# Design review: a minibinder against a RES domain-containing protein

The target is a RES domain-containing protein from the Terrabacteria group; the sequence shown may be one domain of it. The binder is a minibinder of 81 residues. Every structure and binding outcome below is computed; nothing here has been measured in a laboratory.

Target sequence: MRRVEDRDAKQAVAAASSHRFHGTVWRVHWKDVAPTDWRLSLRTTGRYHRGLDLFPADQAFLALYTSLAPEIAIWEMVRQSTARNLAYLQNNVLTELEVSLERMLDLSHPAAIGLADSDLIGDDLQLCEKLAAVARDRGHEGLPVPSAALPGLNLVFMPRDHTADVQFRVVRSRDLPLDTITREHPDDARRQDR

Starting design: MKELRIPVYDDDGKLLARFTAILGDGLELSYEPVDKDSFNPDSELYKKAKNAVLDAVVDFVLDDGDSDVDEIPITLKVKKR

Co-folded model of the target and the binder:
Amino acid sequence: MRRVEDRDAKQAVAAASSHRFHGTVWRVHWKDVAPTDWRLSLRTTGRYHRGLDLFPADQAFLALYTSLAPEIAIWEMVRQSTARNLAYLQNNVLTELEVSLERMLDLSHPAAIGLADSDLIGDDLQLCEKLAAVARDRGHEGLPVPSAALPGLNLVFMPRDHTADVQFRVVRSRDLPLDTITREHPDDARRQDR
Amino acid sequence: MKELRIPVYDDDGKLLARFTAILGDGLELSYEPVDKDSFNPDSELYKKAKNAVLDAVVDFVLDDGDSDVDEIPITLKVKKR
Repeated sequence: MRRVEDRDAKQAVAAASSHRFHGTVWRVHWKDVAPTDWRLSLRTTGRYHRGLDLFPADQAFLALYTSLAPEIAIWEMVRQSTARNLAYLQNNVLTELEVSLERMLDLSHPAAIGLADSDLIGDDLQLCEKLAAVARDRGHEGLPVPSAALPGLNLVFMPRDHTADVQFRVVRSRDLPLDTITREHPDDARRQDR
Repeated sequence: MKELRIPVYDDDGKLLARFTAILGDGLELSYEPVDKDSFNPDSELYKKAKNAVLDAVVDFVLDDGDSDVDEIPITLKVKKR
């Protein structure tokens, strides 16, 4: 397992390009929770954010995980599920969101920023959370990143305050296509344990 | 390092447990139940209380203006149909 240094994260962020984003994203979430309710992310560290479980309060920050395609959002959730959690899928919905953000840091092409694909989609999350922390400290509002579930991109949003609802508009929500989901997915992301 | 005391009550004002949240290099959460038989990690009451406590800790962290607060009492809503 490769050790990750702060220098590696700072170098990758410095090599990446910044851009605006206006478009549609998708998120799978529990039907009883608002699709933009990201306060719960502060409880637990994720791939691209720092939570209170492992970090001091002054280093923790909020994140909202979305995908650029509905199938990516669905299979990101399935990738995180155990076989037992698949029975809970009927309590989740797929929500389409319109978003407008000014400062996205493009991490979608690892090689262009001096990284391997496994640095961003592998099981060792240390570099990913450091990349997000460095990008956030430099004023970026979000990260297009490769999905570990399907070819394509996730968009991870991390505004510096709790007004994220202002940046998103709910377009529609729909039930997950449960019959399609119960088929085996053709990539190996489904078989990776979390 | 910050320590928060979080007593949790039911709708009738009866104390269920006292949680302690320590915010250091991560969050350490502990609790002292009033009745171990009805309030333990397997009970629905504990799960509801823990979620409410974690939400209160999140709210405290996000509100920089409350640095003097040491105690956050919580009243649970009993689950309804």

The starting design sits on a patch of the target that mixes greasy and positively charged groups. Target helices supply Arg39, Leu40, Leu42, Arg43 and Ala57, and target loops supply Leu52 to Pro56, Leu62 and His162. The binder meets this patch with one strand and one helix. On the strand, binder Leu27 pairs backbone to backbone with target Leu52 and also rests its side chain there. On the helix, binder Asn51, Leu54 and Asp55 gather around target Arg43, with Asp55 forming a salt bridge. Binder Asp59 forms another with target Arg39. Binder Val58, Val61 and Leu62 cover the greasy ground, chiefly target Leu42, with Val61 also reaching Leu52 and Ala57. The binder loop at Gly24, Asp25 and Gly26 lies near target residues 52 to 56 but makes only slight contact. This is the first current lead, and each design below is compared with the lead at that point.

1. Design 1 puts serine in place of Gly24, asparagine in place of Asp25 and lysine in place of Leu54. It is predicted to bind worse, so the starting design remains the current lead. The two loop substitutions leave their faint target contacts as they were. On the helix, binder Leu54 had lain against target Arg43, and Lys54 finds no lasting partner. Binder Asn51 also loses its hydrogen bonds to Arg43, and Leu27 its packing on target Leu52. A likely factor is that lysine carries the same positive charge as Arg43, though the three substitutions were not separated.

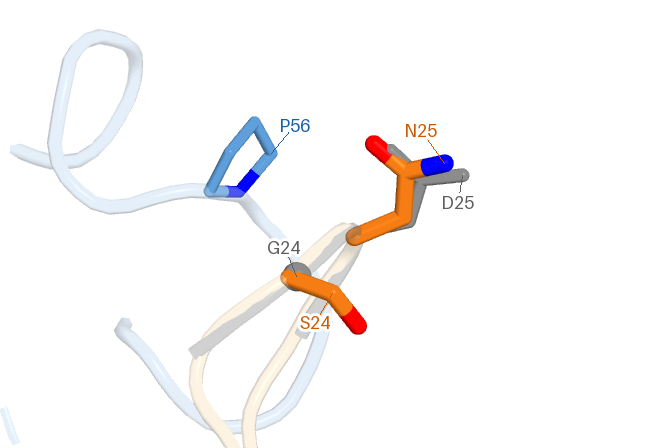
Serine in place of Gly24 and asparagine in place of Asp25, near target Pro56; the old side chains are gray, the new ones orange and the target's residues blue. Each close-up shows one of several predicted models, with close polar atoms joined by dashes; a bond that most other predictions lack is treated as absent in the text.

2. Design 2 combines glutamine in place of Gly26, alanine in place of Leu27 and valine in place of Leu54. The prediction is much worse binding, and the current lead stands. The model no longer settles on a dependable placement for the binder, so the new contacts cannot be read. Before the change, Leu27 covered target Leu52 and Leu54 lay on target Arg43. Both replacements are smaller, and lost greasy surface may be part of the problem, but the share of each substitution is unknown.

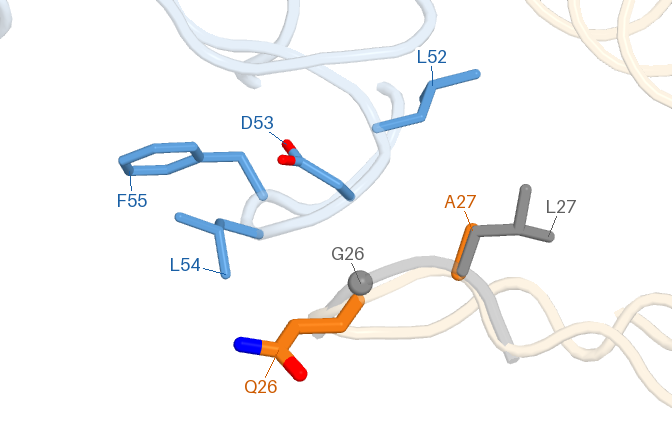
Glutamine in place of Gly26 and alanine in place of Leu27, laid onto the earlier design's pose beside target Leu52, Asp53, Leu54 and Phe55.

3. Design 3 makes one substitution, glutamic acid in place of Val61. It is predicted to bind much worse and is not carried forward. Binder Val61 sits on the helix against target Leu42, Leu52 and Ala57, all of them nonpolar. With Glu61 there, the predicted complex loses its reliable arrangement. The probable reason is that a charged side chain is poorly suited to being pressed against greasy neighbors.

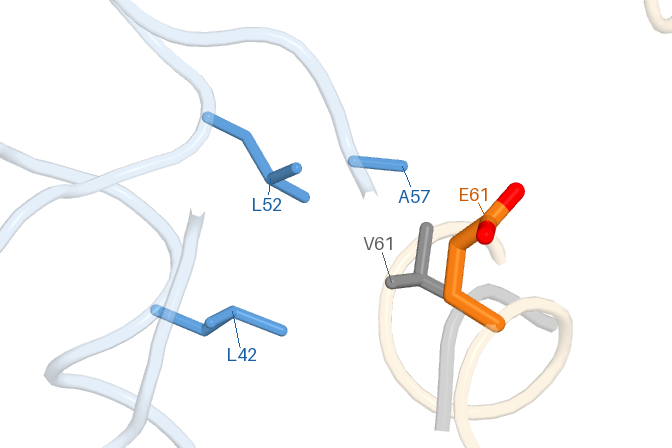
Glutamic acid in place of Val61, laid onto the earlier design's pose beside target Leu42, Leu52 and Ala57.

4. Design 4 brings in tryptophan in place of Asp25, asparagine in place of Gly26 and glutamine in place of Asp55. Much worse binding is predicted, and the starting design is still the current lead. Asp25 and Gly26 had only brushed the target loop, while Asp55 held a salt bridge with target Arg43. No trustworthy pose emerges for the new version, so its contacts cannot show which substitution does the harm. The bulk of tryptophan in a loop so close to the target is one possible cause.

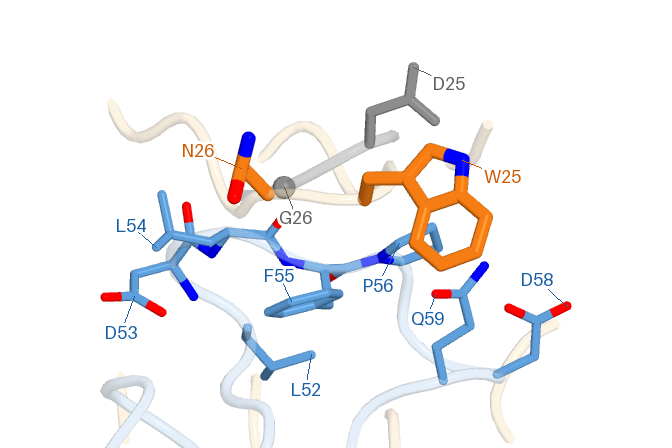
Tryptophan in place of Asp25 and asparagine in place of Gly26, laid onto the earlier design's pose near target residues Leu52 to Pro56, Asp58 and Gln59.

5. Design 5 places lysine in place of Gly26 and changes nothing else. It is predicted to bind better, and it becomes the current lead. Gly26, with no side chain to offer, had merely skimmed target residues 52 to 56. Lys26 now lies against target Asp53 and Leu54. Its positive charge probably suits the negative Asp53, while its long carbon chain can cover part of Leu54.

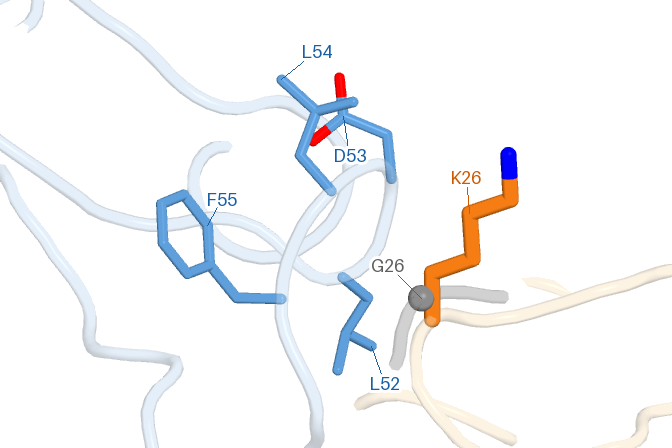
Lysine in place of Gly26, beside target Leu52, Asp53, Leu54 and Phe55.

6. Design 6 introduces two tyrosines, one in place of Asp63 and one in place of Gly65. Binding is again predicted to be better, and both substitutions enter the current lead. Neither original residue had a lasting target contact. Tyr63, near the end of the binder helix, now packs on target His162, and Tyr65, in the loop that follows, packs on target Ala57. The gain plausibly comes from added aromatic surface, but this pair does not show how much each tyrosine contributes.

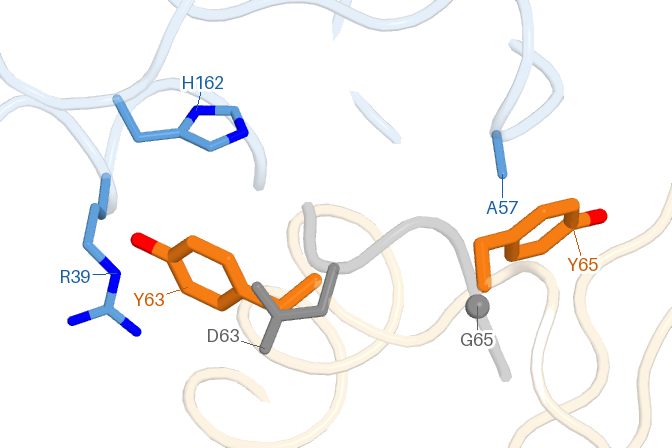
Tyrosine in place of Asp63 and tyrosine in place of Gly65, with target Arg39, Ala57 and His162.

7. Design 7 tests asparagine in place of Asp55. Its predicted binding is about the same, so the current lead keeps Asp55. The salt bridge from Asp55 to target Arg43 gives way to a hydrogen bond from Asn55 to the same arginine. Around it, binder Val58 gains packing on Arg43, while Asn51 loses its backbone hydrogen bond to Arg43. These small gains and losses may roughly cancel.

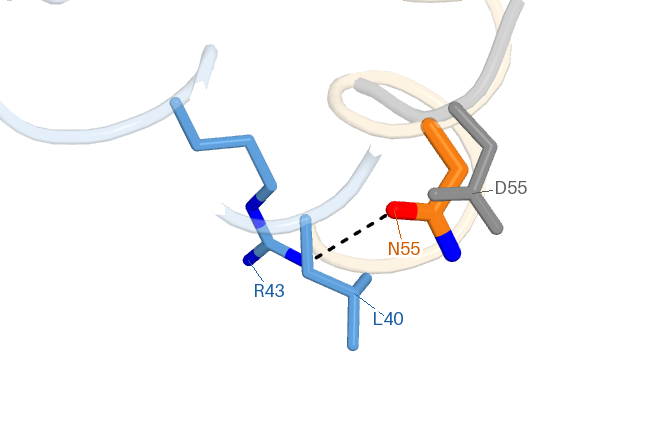
Asparagine in place of Asp55, with target Leu40 and Arg43.

8. Design 8 sets phenylalanine in place of Lys26 and tyrosine in place of Asp59. It is predicted to bind worse than the current lead, which stays unchanged. Phe26 keeps hold of target Leu54 but gives up Asp53, which Lys26 had also covered. Tyr59 has no lasting contact, whereas Asp59 had formed a salt bridge with target Arg39. Both positions lose a charged side chain that faced an opposite charge, a likely reason for the drop, though the two effects cannot be divided.

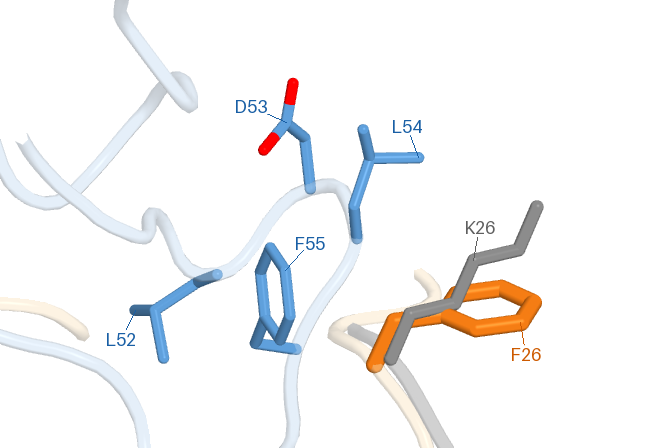
Phenylalanine in place of Lys26, beside target Leu52, Asp53, Leu54 and Phe55.

9. Design 9 has aspartic acid in place of Asn51. No real change in binding is predicted, and the current lead retains Asn51. The old residue made two kinds of hydrogen bond to target Arg43, one of them through its backbone. Asp51 keeps the backbone bond and adds a salt bridge with the arginine. Arg43 already has a negative partner in binder Asp55, which may be why a second one adds little.

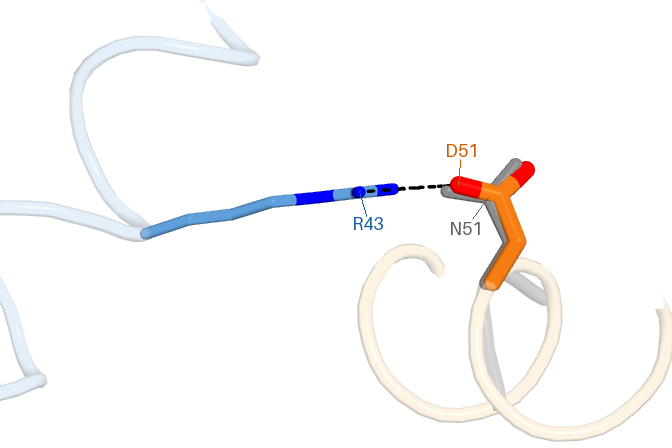
Aspartic acid in place of Asn51, facing target Arg43.

10. Design 10 pairs lysine in place of Val58 with valine in place of Leu62. The result is a much worse prediction, and neither substitution is kept. In the current lead, Val58 packs on target Arg39 and Leu42. Leu62 covers Arg39, Leu42, Leu62 and His162 of the target, and its backbone also bonds to His162. The altered binder has no dependable pose. Lysine brings a positive charge close to target arginines, and valine offers less surface than leucine; either could contribute.

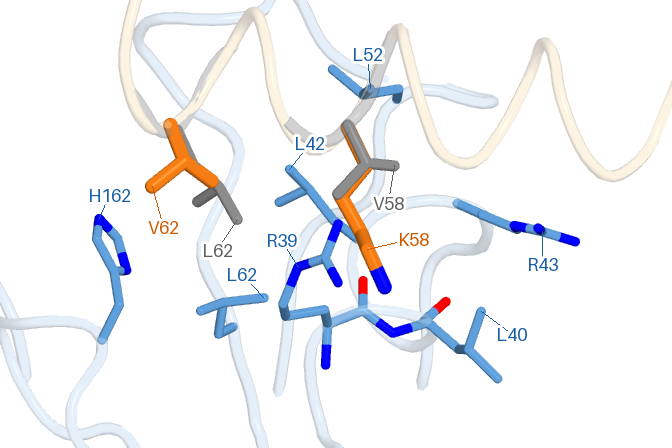
Lysine in place of Val58 and valine in place of Leu62, laid onto the earlier design's pose among target Arg39, Leu40, Leu42, Arg43, Leu52, Leu62 and His162.

11. Design 11 repeats aspartic acid in place of Asn51 and adds tyrosine in place of Phe60. Predicted binding is level with the current lead, which does not change. Asp51 again joins a salt bridge to its backbone hydrogen bond with target Arg43. Position 60 is on the binder helix but has no lasting target contact with either phenylalanine or tyrosine, which fits the lack of any visible effect.

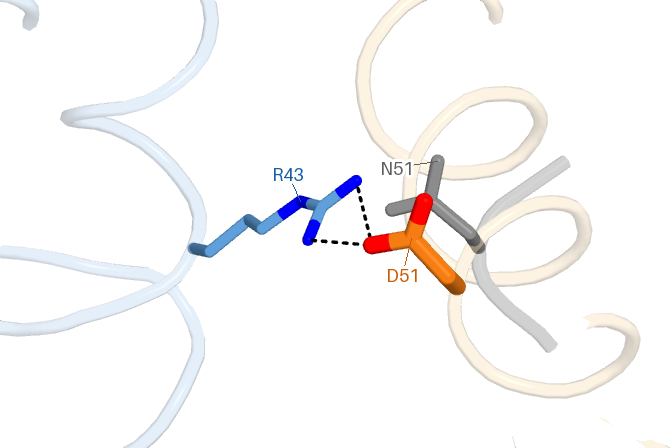
Aspartic acid in place of Asn51, with target Arg43, in the design that also changes Phe60.

12. Design 12 substitutes isoleucine in place of Leu23 and glutamic acid in place of Asp59. It is predicted to bind worse, and the current lead holds. Glu59 keeps the salt bridge with target Arg39 and even packs on it. Residue 23, on a strand, shifts from a faint touch on target Leu52 to one on Ala57, and binder Val61 loses its packing on Ala57. That last loss may matter, but the contacts do not fully explain the result or say which substitution causes it.

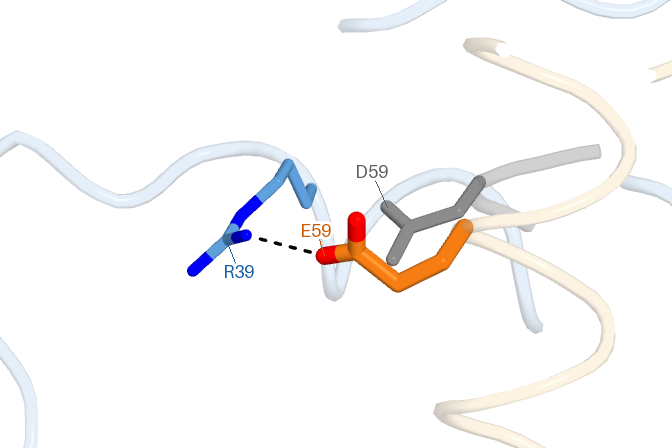
Glutamic acid in place of Asp59, with target Arg39.

13. Design 13 carries glutamic acid in place of Gly24. It is predicted to bind about as well as the current lead and does not replace it. Gly24 only grazes target Pro56 from the binder loop, and Glu24 does the same. With so little contact before or after, the side chain here probably has little influence.

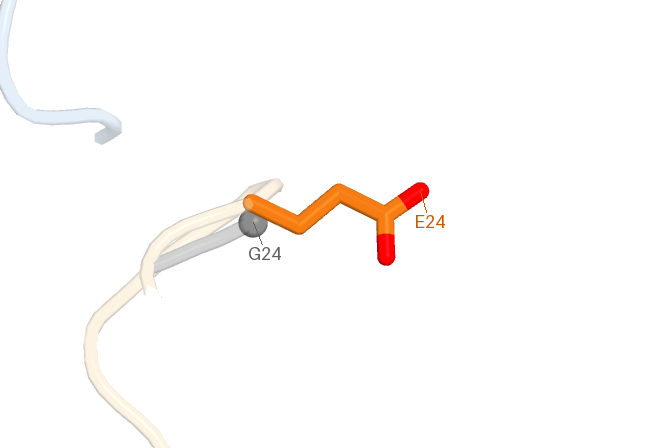
Glutamic acid in place of Gly24, where no target residue is close enough to be drawn.

14. Design 14 joins proline in place of Leu54 and alanine in place of Val57. Binding is predicted to be much worse, so both are left behind. Pro54 still packs on target Arg43, but binder Asn51 loses one of its hydrogen bonds to that arginine, and Ala57 gives up the faint touch Val57 had on target Leu52. Those changes look small beside the drop. Proline fits poorly within a helix, so a disturbed binder helix is a reasonable suspicion.

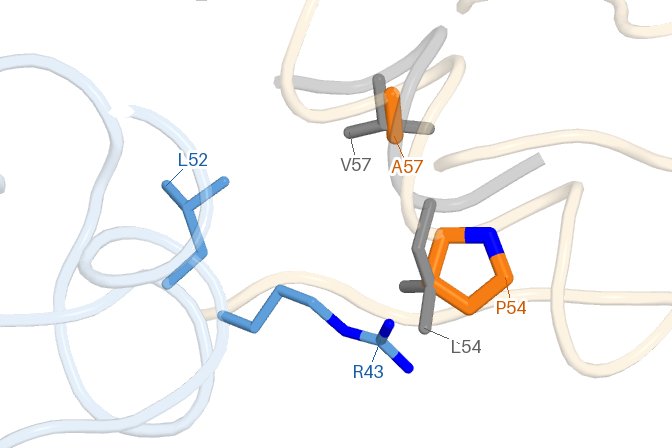
Proline in place of Leu54 and alanine in place of Val57, with target Arg43 and Leu52.

15. Design 15 makes three helix substitutions: aspartic acid in place of Asn51, asparagine in place of Asp55 and aspartic acid in place of Tyr63, which restores the starting residue there. It is predicted to bind better and becomes the current lead. Asp51 now forms the salt bridge with target Arg43, Asn55 hydrogen-bonds to it, and binder Val58 packs on it. Tyr63 had covered target His162; Asp63 instead forms a salt bridge with target Arg39. The first two substitutions, each tried alone, made no clear difference. The gain may lie in Asp63 or in the combination, and nothing here separates the two.

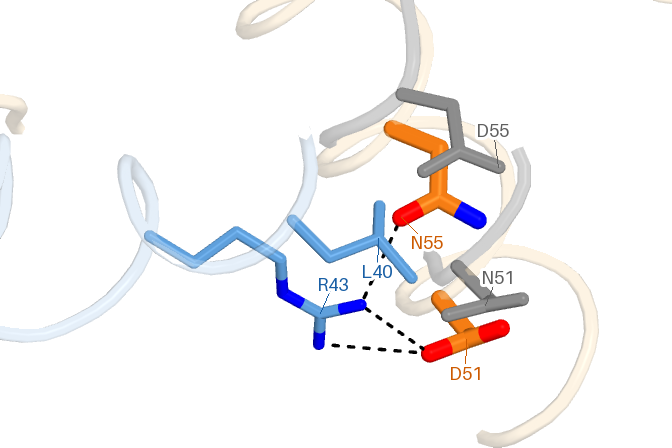
Asparagine in place of Asp55 and aspartic acid in place of Asn51, with target Leu40 and Arg43.

16. Design 16 changes only Tyr65, to glutamic acid. This is predicted to bind worse, and the current lead keeps its tyrosine. Tyr65 packs on target Ala57, and Glu65 makes no lasting contact. A charged side chain has little to gain from a small nonpolar residue, which probably accounts for the loss.

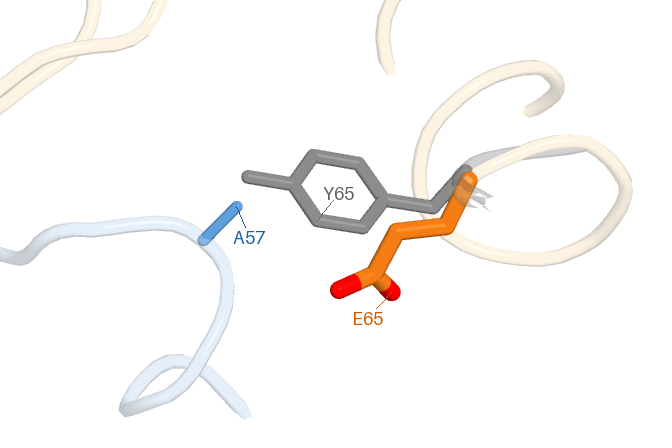
Glutamic acid in place of Tyr65, near target Ala57.

17. Design 17 places glutamic acid in place of Leu54 and glutamine in place of Leu62. Much worse binding is predicted, and the current lead is untouched. Glu54 still packs on target Arg43 and gains a salt bridge with it. Gln62, however, covers only target Leu42 and Leu62, losing Arg39 and the backbone hydrogen bond to His162. Polar glutamine is probably a weaker match for this greasy spot, though the share due to Glu54 is unknown.

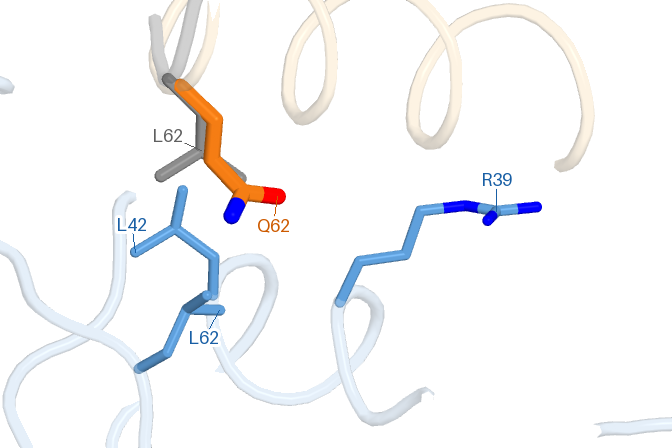
Glutamine in place of Leu62, with target Arg39, Leu42 and Leu62.

18. Design 18 tries leucine in place of Lys26 and glutamine in place of Leu54. It is predicted to bind much worse and is not adopted. Lys26 had covered target Asp53 and Leu54, and binder Leu54 had lain on target Arg43. The model gives no reliable pose for the new pair. Leucine cannot offer Asp53 a positive charge, and glutamine is more polar than the leucine it replaces; the two effects remain tangled.

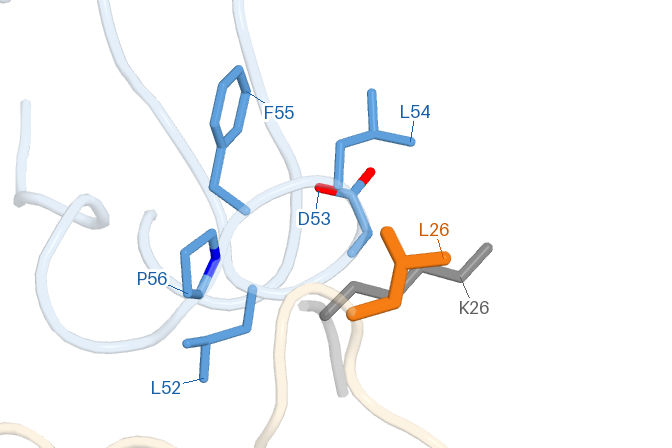
Leucine in place of Lys26, laid onto the earlier design's pose near target residues Leu52 to Pro56.

The best design overall is therefore Design 15. It differs from the starting design by Lys26, Asp51, Asn55 and Tyr65, and it is predicted to bind much better than that start, with a confidently modelled interface.

Final design: MKELRIPVYDDDGKLLARFTAILGDKLELSYEPVDKDSFNPDSELYKKAKDAVLNAVVDFVLDDYDSDVDEIPITLKVKKR

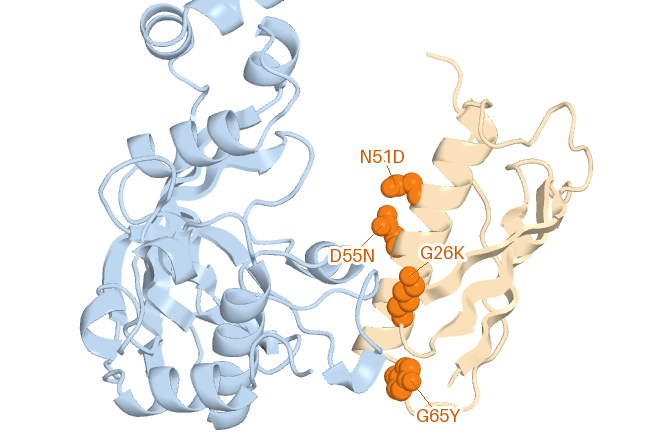
The whole final complex, with the target in pale blue, the binder in pale orange and the side chains that differ from the start as orange spheres.

What this target wants, as far as the predictions show, is a greasy helix face flanked by well-placed charges. Binder Val61 is the clearest greasy position: glutamic acid alone there is predicted to be very damaging. Binder Val58 and Leu62 cover target Leu42 and its surroundings, and the predictions favor keeping both nonpolar, with leucine's full size at 62. Binder Leu54 belongs with them. Lysine, valine, proline, glutamic acid and glutamine there all appear in designs predicted to be worse, though always alongside other substitutions. Leu27, tested only in company, is also best left alone.

The target's arginines favor negative or hydrogen-bonding partners. Near Arg43, binder position 51 accepts asparagine or aspartic acid, and position 55 accepts aspartic acid or asparagine. For Arg39, Asp59 is the safer choice, since tyrosine and glutamic acid there both came in weaker designs. Position 63 is more open: tyrosine and aspartic acid each entered with a predicted gain, but never alone.

At the edges, the predictions favor lysine at binder position 26, close to target Asp53 and Leu54, and tyrosine at 65 over target Ala57. Position 24 seems to matter little. The main things to avoid are charge pressed into the greasy patch, positive charge beside the arginines, and proline within the binder helix, the last two being inferences from combined substitutions.